The surface to be bound on Immunity protein 51, from Actinomycetes, is crowded with carboxylates, with a few aromatic and aliphatic side chains among them. Water already solvates these charges well, so a binder must repay the cost of displacing it. Here an antibody Fv is mutated step by step, with residues numbered sequentially along each chain. All structures and binding effects are computed, not measured.

Target: MDGVEVAEIAPGEYSLSLAAGTTDVDDVISELGHEPNGYFWEGIVELLVRSEAPTLEGRFSSDPEAGAFYATSTDRNALDDLAVLLHAVAADGHRLRRLVKFAEANGFEFDD

Starting design: VH: EVQLVESGGGLIQPGGSLRLSCAASGFLLQWARMSWVRQAPGKGLEWVSVIKVLGQTYYADSVKGRFTISRDNSKNTLYLQMSSLRAEDTAVYYCARNRKARFEYWGQGTMVTVSS VL: DIQMTQSPFTLSASVGDRVTITCRASQSNNEYFNWYQQKPGKAPKLLIYAVDNLNSGVPSRFSGSESGTDFTLTISSLQPEDFATYYCQQEHRHRFTFGQGTKVEIK

Computed backbone of the complex, before any changes:
């Protein structure tokens, strides 16, 4: 649903995925001078967790690719909570713009 | 301008412990991916450890369980806590800022010598 | 982990020569293959990132290329300041691997 999915990939191990280049905000990403790839979305995740959900720090591992962002964990609830945040940004260009502006103000550099 | 300055190296006996520091300036370390890379005298480069923006850490197999990478964002300083040191840990230790799976900025290094 | 075999270990050349250094990777990962220059007593310096992109300030005589799992650094016309050791490097799943190094000596 909406390109953000959480699935069990092995007994007790879960993966969150977001297919890059398929979101409602891709044009906004490009307008802001970024690439809508998994590395950009890793940066968005880092910003969201640091600014809005610090209790998620340390509860998952990220593994971005050119075509998708992935996060893995044995803690499904952490990935479910992350999925809610990520979905909201992927559907809201105004929120995306605010996050990118926040990144610039803090000297954060996307790996896209 | 980005600068990275390592310190804390020295002579230590096998089995000992040592903490290296890397003072960063020109950027906020809390928003960066940082690594330690070492080079034994006369040898090549060997990656040691990385810490990502959200605090996930990864280690080379040769140091896993003995070394801990960490940071203090209020001091803009990266650390490498080394324990159970061995002669083969003798090296110059560099801190480096990562970007897109590469080491874009490097410090000048600090020498660690592990010898009886 | 991706294994890297760099060759040659040592290379002697004259100013103006074309110099070629090769790394063979056990797996291909074109997006994350990088080259570094290190002069004696100094920290390494990024030369080339993502196979063939020159880092800021790197002279255009340096270039990178790939063919399958072979990655090549070329210096088109060697200069006296190019005396250094060169390393290839790749990342896979948050772990980093360097080649063994190639020392370029100026005759």
């Amino acid at each position: 649903m909406d390109g953000v999915e959480v699935a069990e990939i092995a007994p007790g191990e879960y993966s969150l995925s977001l297919a890059a280049g398929t979101t409602d905000v891709d044009d906004v990403i490009s307008e802001l001078g970024h690439e809508p790839n998994g590395y950009f979305w890793e940066g968005i995740v880092e910003l969201l967790v640091r600014s809005e959900a610090p209790t998620l720090e340390g509860r998952f591992s990220s593994d971005p690719e050119a075509g998708a962002f992935y996060a893995t964990s044995t803690d499904r609830n952490a990935l479910d909570d992350l999925a809610v945040l990520l979905h909201a940004v992927a559907a809201d260009g105004h929120r995306l713009r605010r996050l990118v502006k926040f990144a610039e103000a803090n000297g954060f550099e996307f790996d896209d | 301008e980005v600068q990275l300055v390592e310190s804390g190296g020295g002579l230590i006996q096998p089995g000992g412990s040592l903490r290296l520091s890397c003072a960063a300036s020109g950027f906020l370390l809390q928003w960066a991916r940082m690594s330690w890379v070492r080079q034994a005298p006369g040898k090549g480069l060997e990656w040691v450890s990385v810490i990502k923006v959200l605090g996930q850490t990864y280690y080379a197999d040769s140091v896993k369980g003995r070394f801990t990478i960490s940071r203090d964002n209020s001091k803009n300083t990266l650390y490498l806590q080394m324990s159970s040191l061995r002669a083969e840990d003798t090296a110059v230790y560099y801190c480096a800022r990562n970007r897109k799976a590469r080491f874009e900025y490097w410090g000048q290094g600090t020498m660690v010598t592990v010898s009886s | 982990d991706i294994q890297m075999t760099q060759s040659p270990f040592t290379l002697s050349a004259s100013v103006g020569d074309r110099v070629t250094i090769t790394c063979r990777a056990s797996q291909s990962n074109n997006e994350y293959f990088n080259w570094y220059q290190q002069k004696p007593g100094k920290a390494p310096k990024l030369l080339i990132y993502a196979v063939d992109n020159l880092n800021s300030g790197v002279p255009s005589r340096f270039s990178g290329s790939e063919s399958g799992t072979d990655f090549t650094l070329t210096i088109s016309s060697l200069q006296p300041e190019d005396f250094a050791t060169y390393y290839c490097q790749q990342e896979h799943r948050h772990r980093f691997t360097f080649g063994q190094g190639t020392k370029v000596e100026i005759k």

The first step is light H94N, in CDR-L3, where histidine hydrogen-bonds to the backbone of the target's Ser62. The variant's predicted affinity increases, and it becomes the best design so far. Asparagine makes the same bond, so the contacts do not explain the gain.

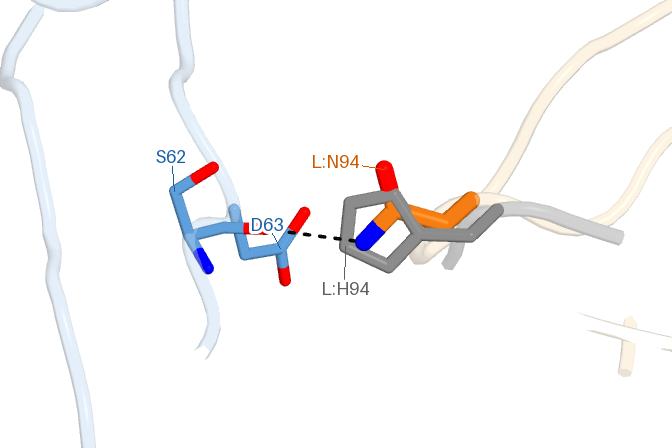
Light H94N near the target's Ser62 and Asp63, with the old side chain gray, the new one orange and target residues blue. Here and below, any dashes link polar atoms that lie close in one sampled model; only those that persist from model to model count as bonds in the text.

Next come heavy W31F and R99K with light N94G. Heavy Trp31, in CDR-H1, lies against the target's Leu47, Arg50, Phe102, Asn106 and Phe108. Heavy Arg99, in CDR-H3, pairs with target Glu109 and Asp111, while light Asn94 bonds to Ser62. With these mutations, predicted binding weakens sharply, and they are dropped. Phenylalanine retains only Arg50 and Phe108, lysine forms no salt bridge, and glycine loses contact. Any of these losses could contribute.

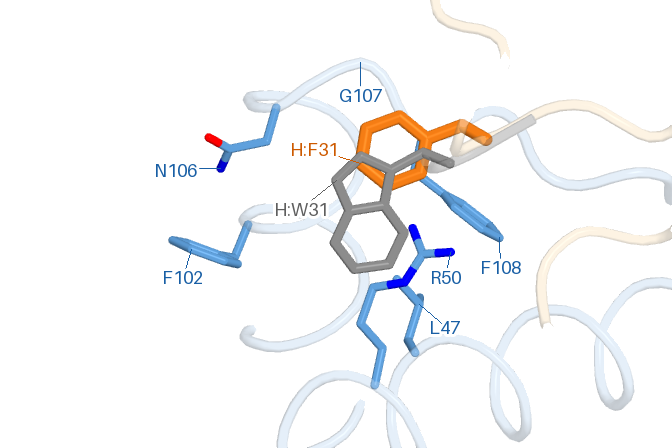
Heavy W31F with target Leu47, Arg50, Phe102, Asn106 and Phe108.

Heavy Q56E alters a CDR-H2 glutamine that grazes the target's Phe60 and Ser62. The variant is predicted to bind about as strongly as the best design so far, and is not kept. Glutamate hydrogen-bonds to Ser61 and the Ser62 backbone, but desolvating its charge may cancel the benefit.

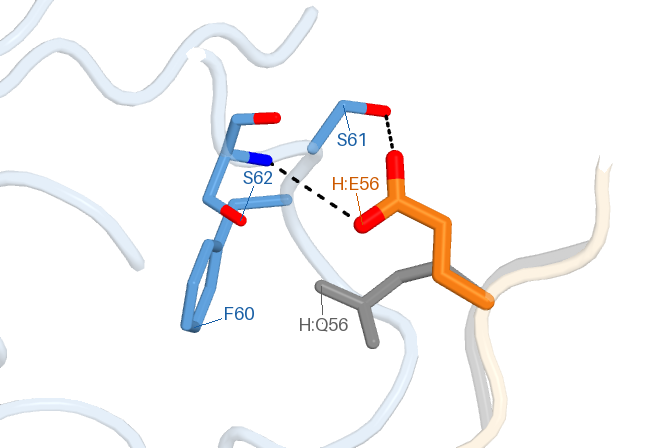
Heavy Q56E with target Phe60, Ser61 and Ser62.

Heavy L54V shortens a CDR-H2 leucine resting on the target's Glu46, Val49 and Glu57. The prediction: essentially no change in binding, so leucine stays. Valine still covers Glu46 and Val49, suggesting that reaching Glu57 matters little.

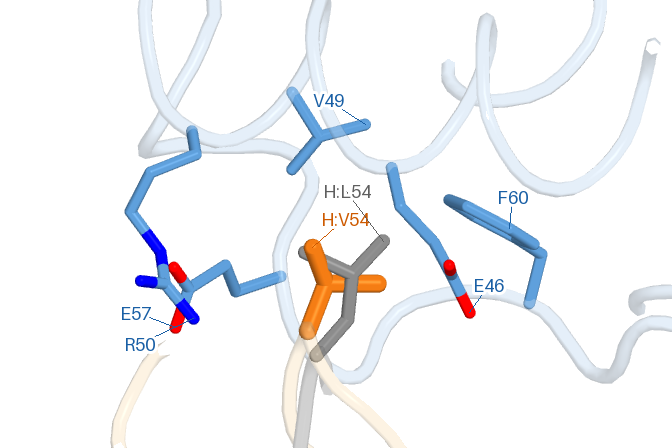
Heavy L54V with target Glu46, Val49 and Glu57.

The following step combines heavy K100R with light E31D and E91R. Heavy Lys100, in CDR-H3, pairs with the target's Glu42 and touches Tyr39 and Asp111. Light Glu31, in CDR-L1, skims Ala66, and light Glu91, in CDR-L3, has no stable contact. In this binder, the trio boosts predicted binding, and all three are carried forward. Heavy Arg100 pairs with Asp112 and bonds to the Gly33 backbone. Light Arg91 pairs with Asp111 and both stacks against and bonds to Tyr39, while light Asp31 makes no lasting contact. Replacing an acid with a cation beside the target's acidic tail plausibly helps, though no mutation is isolated.

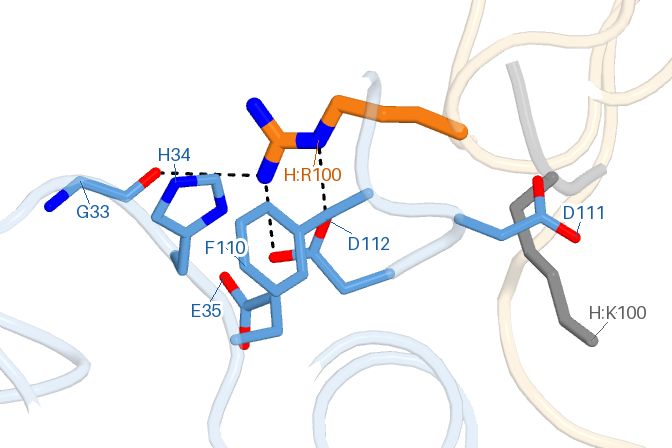
Heavy K100R, with the old binder overlaid on the new pose, near target Gly33, Asp111 and Asp112.

Now take heavy R33F and R97W with light R91G. Heavy Arg33, in CDR-H1, pairs with the target's Glu46; heavy Arg97, in CDR-H3, with Glu109; and light Arg91 with Asp111. Predicted affinity decreases steeply, and the variant is discarded. Phenylalanine merely leans on Glu46, and tryptophan and glycine find no partner. The target's acids probably suffer from losing their counter-charges.

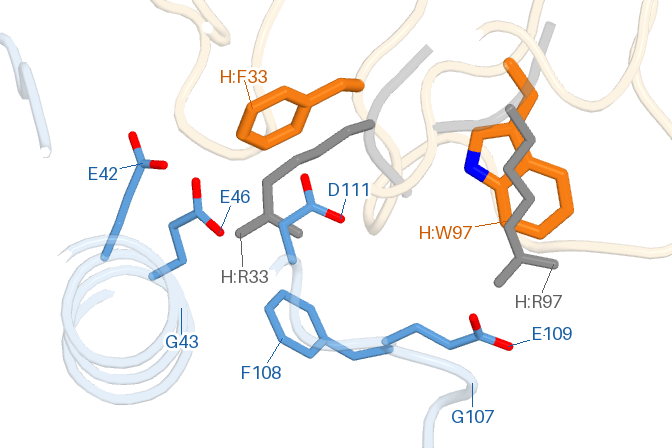
Heavy R33F and R97W with target Glu42, Glu46, Glu109 and Asp111.

Heavy K52R and R100K are tried with light N94S. Heavy Lys52, in CDR-H2, pairs with the target's Glu42, heavy Arg100 with Asp112, and light Asn94 bonds to Ser62. With this set, modelled binding holds steady, and nothing is adopted. Heavy Arg52 reaches both Glu42 and Asp111, whereas heavy Lys100 keeps only a backbone bond to Asp111 and the serine brushes Asp63 and Pro64. Gains and losses may balance.

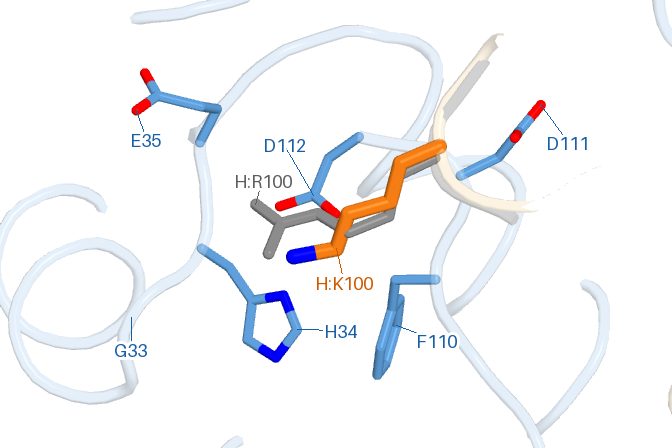
Heavy R100K with target Gly33, Asp111 and Asp112.

Heavy Q56E returns, alongside light Y32S in CDR-L1. The glutamine sits loosely by the target's Phe60 and Ser62, and the tyrosine by Glu35 and Asp112. This variant is predicted to bind more strongly than the best design so far, and replaces it. Glutamate again bonds to Ser61 and Ser62, while the new serine has no steady contact. Q56E alone was neutral in an earlier background, so the gain may come from removing the tyrosine, from the pairing or from that changed background.

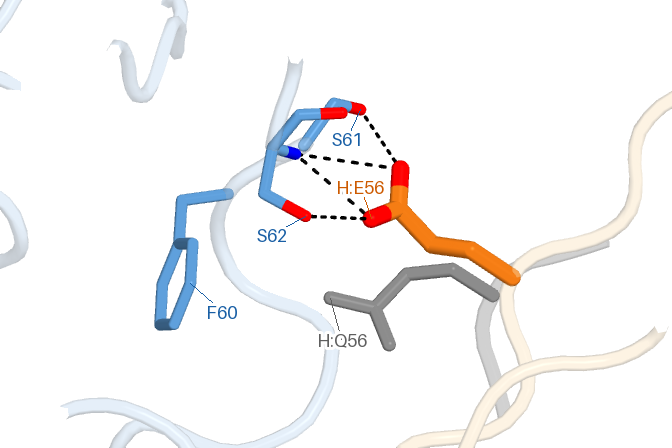
Heavy Q56E with target Phe60, Ser61 and Ser62.

Light N29D changes a CDR-L1 asparagine that only grazes the target's Ala66. The computed result: no real change in binding, and asparagine remains. Aspartate stays clear of the target, probably leaving its charge in water.

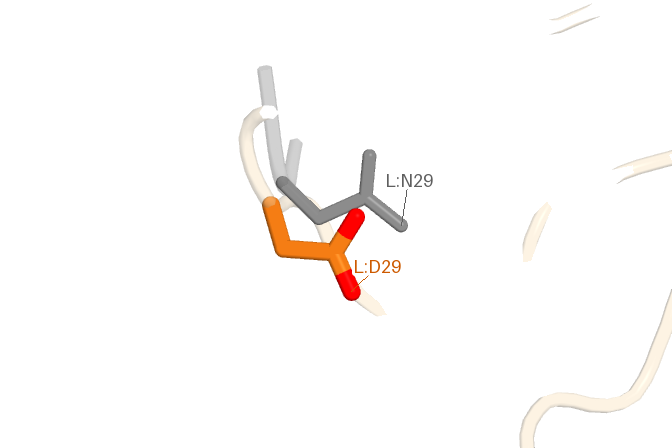
Light N29D, with no target residue near enough to be drawn.

Light N94L replaces the asparagine, which now bonds to the target's Asp63. In this binder, the mutation hardly alters predicted binding and is set aside. Leucine rests on Asp63 and Pro64, apparently trading a hydrogen bond for comparable packing.

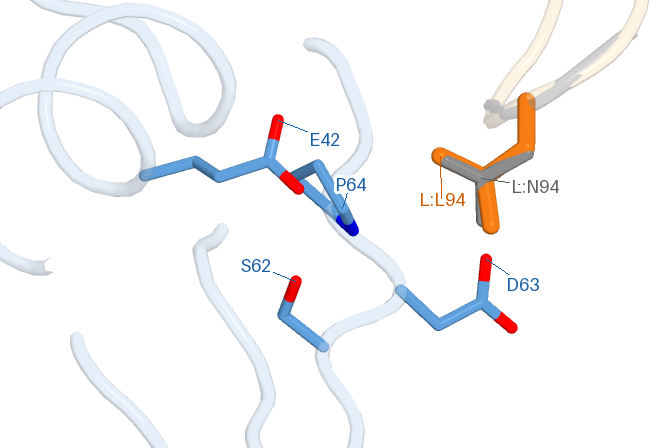
Light N94L with target Ser62, Asp63 and Pro64.

Consider heavy K52Y with light R91E. The lysine pairs with the target's Glu42, and the arginine holds Tyr39 and Asp111. The variant's predicted affinity falls a long way, and it is rejected. Neither new side chain engages the target. Both salt bridges vanish and an acid returns to an acidic neighbourhood, a likely cause that cannot be apportioned between the mutations.

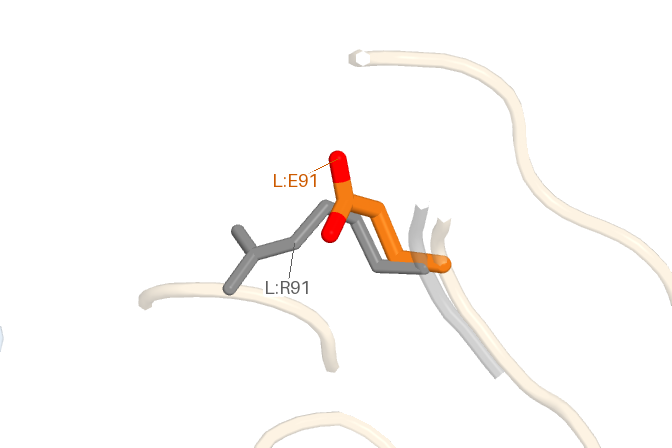
Light R91E, with the old binder overlaid on the new pose and no target residue near enough to be drawn.

Another step joins heavy R33K to light D31L and R93P. Heavy Arg33 pairs with the target's Glu42 and Glu46, and light Asp31 now bonds to Tyr39. Light Arg93, in CDR-L3, pairs with Asp63 and Glu65 and bonds to Tyr39 through its backbone. With these mutations, predicted binding weakens, so none is retained. Lysine pairs with Asp111 instead, leucine loses Tyr39, and proline, lacking both charge and a backbone NH, makes only glancing contacts. Retaining a positive charge at heavy 33 does not seem enough to protect this network.

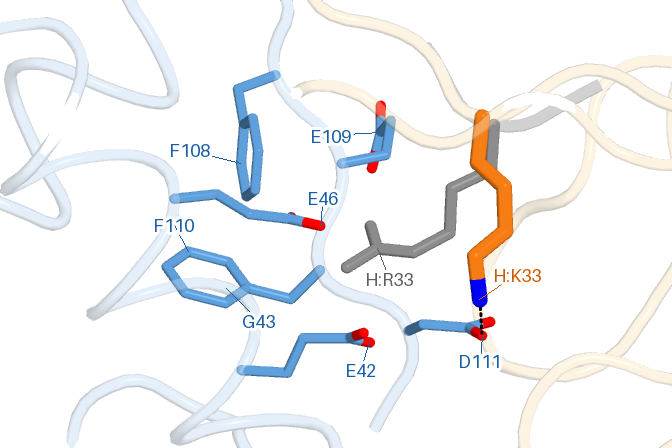
Heavy R33K with target Glu42, Glu46, Glu109 and Asp111.

Light D31E lengthens the aspartate that touches and bonds to the target's Tyr39. The variant is expected to bind about as strongly as the best design so far, which stands. Glutamate keeps Tyr39 and adds a bond to the Ala66 backbone, so either acid appears to fit.

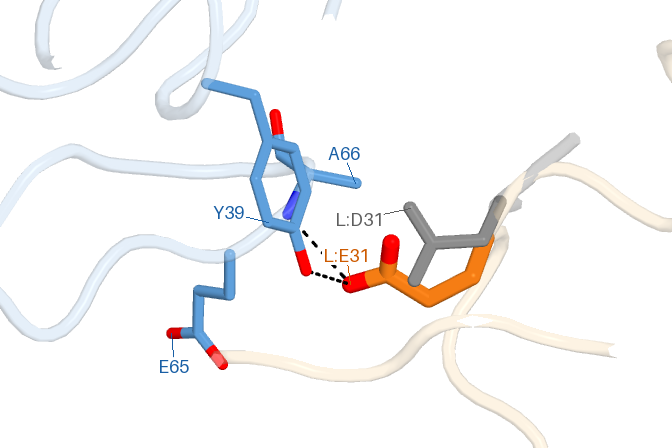
Light D31E with target Tyr39, Glu65 and Ala66.

Heavy V53Q comes with light F96W. The CDR-H2 valine touches the target's Glu46 and Phe108 and bonds through its backbone to Arg50; the CDR-L3 phenylalanine skims Asp111. The prediction: binding much as before, and neither is kept. Glutamine preserves Arg50 and Phe108, exchanging Glu46 for a bond to the Glu109 backbone, perhaps an even trade. Tryptophan remains peripheral.

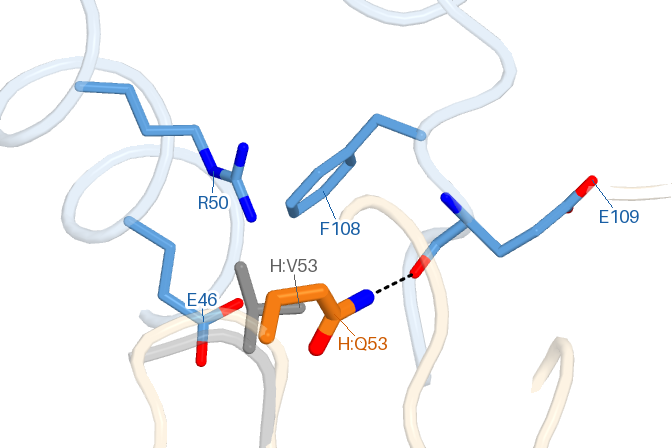
Heavy V53Q with target Glu46, Arg50, Phe108 and Glu109.

Heavy L54N and R100K are combined with light R93D. The leucine covers the target's Glu46, Val49 and Arg50, heavy Arg100 grips Gly33 and Phe110 through Asp112, and light Arg93 pairs with Asp63 and Glu65. In this binder, the combination greatly reduces predicted binding and is dropped. Asparagine touches only Glu46, lysine makes no salt bridge, and aspartate faces the like charge of Glu65. Since R100K appeared earlier in a neutral set, the charge reversal and lost packing are the likelier causes.

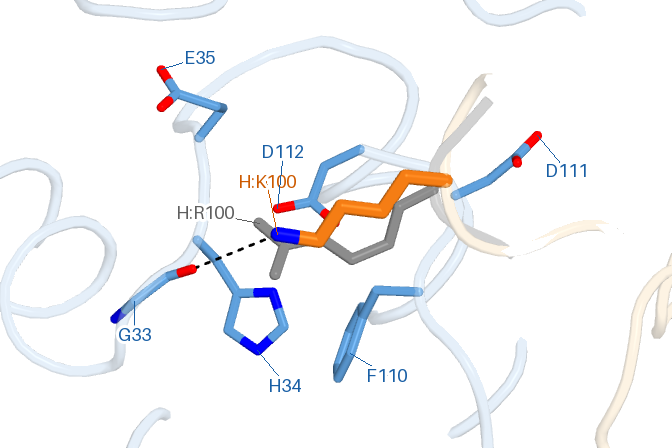
Heavy R100K with target Gly33, Phe110, Asp111 and Asp112.

The best design overall comes from step eight, carrying heavy Q56E and K100R with light E31D, Y32S, E91R and H94N. It is predicted to bind far better than the start, with a confidently modelled interface.

Final design: VH: EVQLVESGGGLIQPGGSLRLSCAASGFLLQWARMSWVRQAPGKGLEWVSVIKVLGETYYADSVKGRFTISRDNSKNTLYLQMSSLRAEDTAVYYCARNRRARFEYWGQGTMVTVSS VL: DIQMTQSPFTLSASVGDRVTITCRASQSNNDSFNWYQQKPGKAPKLLIYAVDNLNSGVPSRFSGSESGTDFTLTISSLQPEDFATYYCQQRHRNRFTFGQGTKVEIK

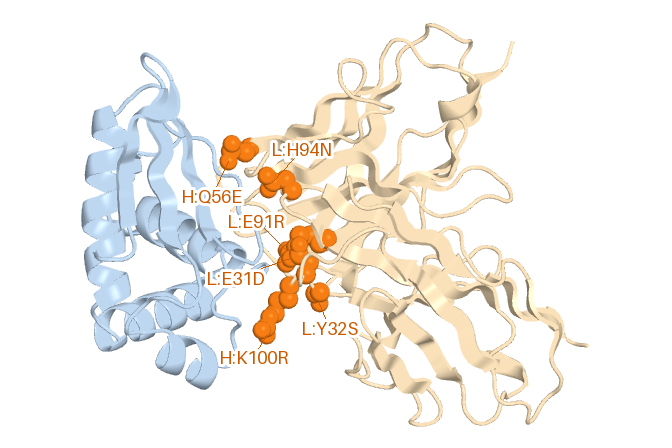
The final complex, with the target pale blue, the binder pale orange and side chains that differ from the start as orange spheres.

Against this target, the predictions favor cations placed to meet particular acids: heavy Arg33 and a lysine or arginine at heavy 52 for Glu42, with Arg33 also serving Glu46; heavy Arg97 and Arg99 for Glu109; heavy Arg100 for Asp112; light Arg91 for Asp111 and Tyr39; and light Arg93 for Asp63 and Glu65. They also favor a large aromatic at heavy 31 over Phe102 and Phe108, and an aliphatic side chain at heavy 54 over Val49. Acids fit where they meet hydroxyls, as at heavy 56 and light 31, while light 29 and 94 allow some variety. Avoid stripping the paired charges or putting acids at light 91 and 93, remembering that the evidence for these cautions comes from mutations made in groups.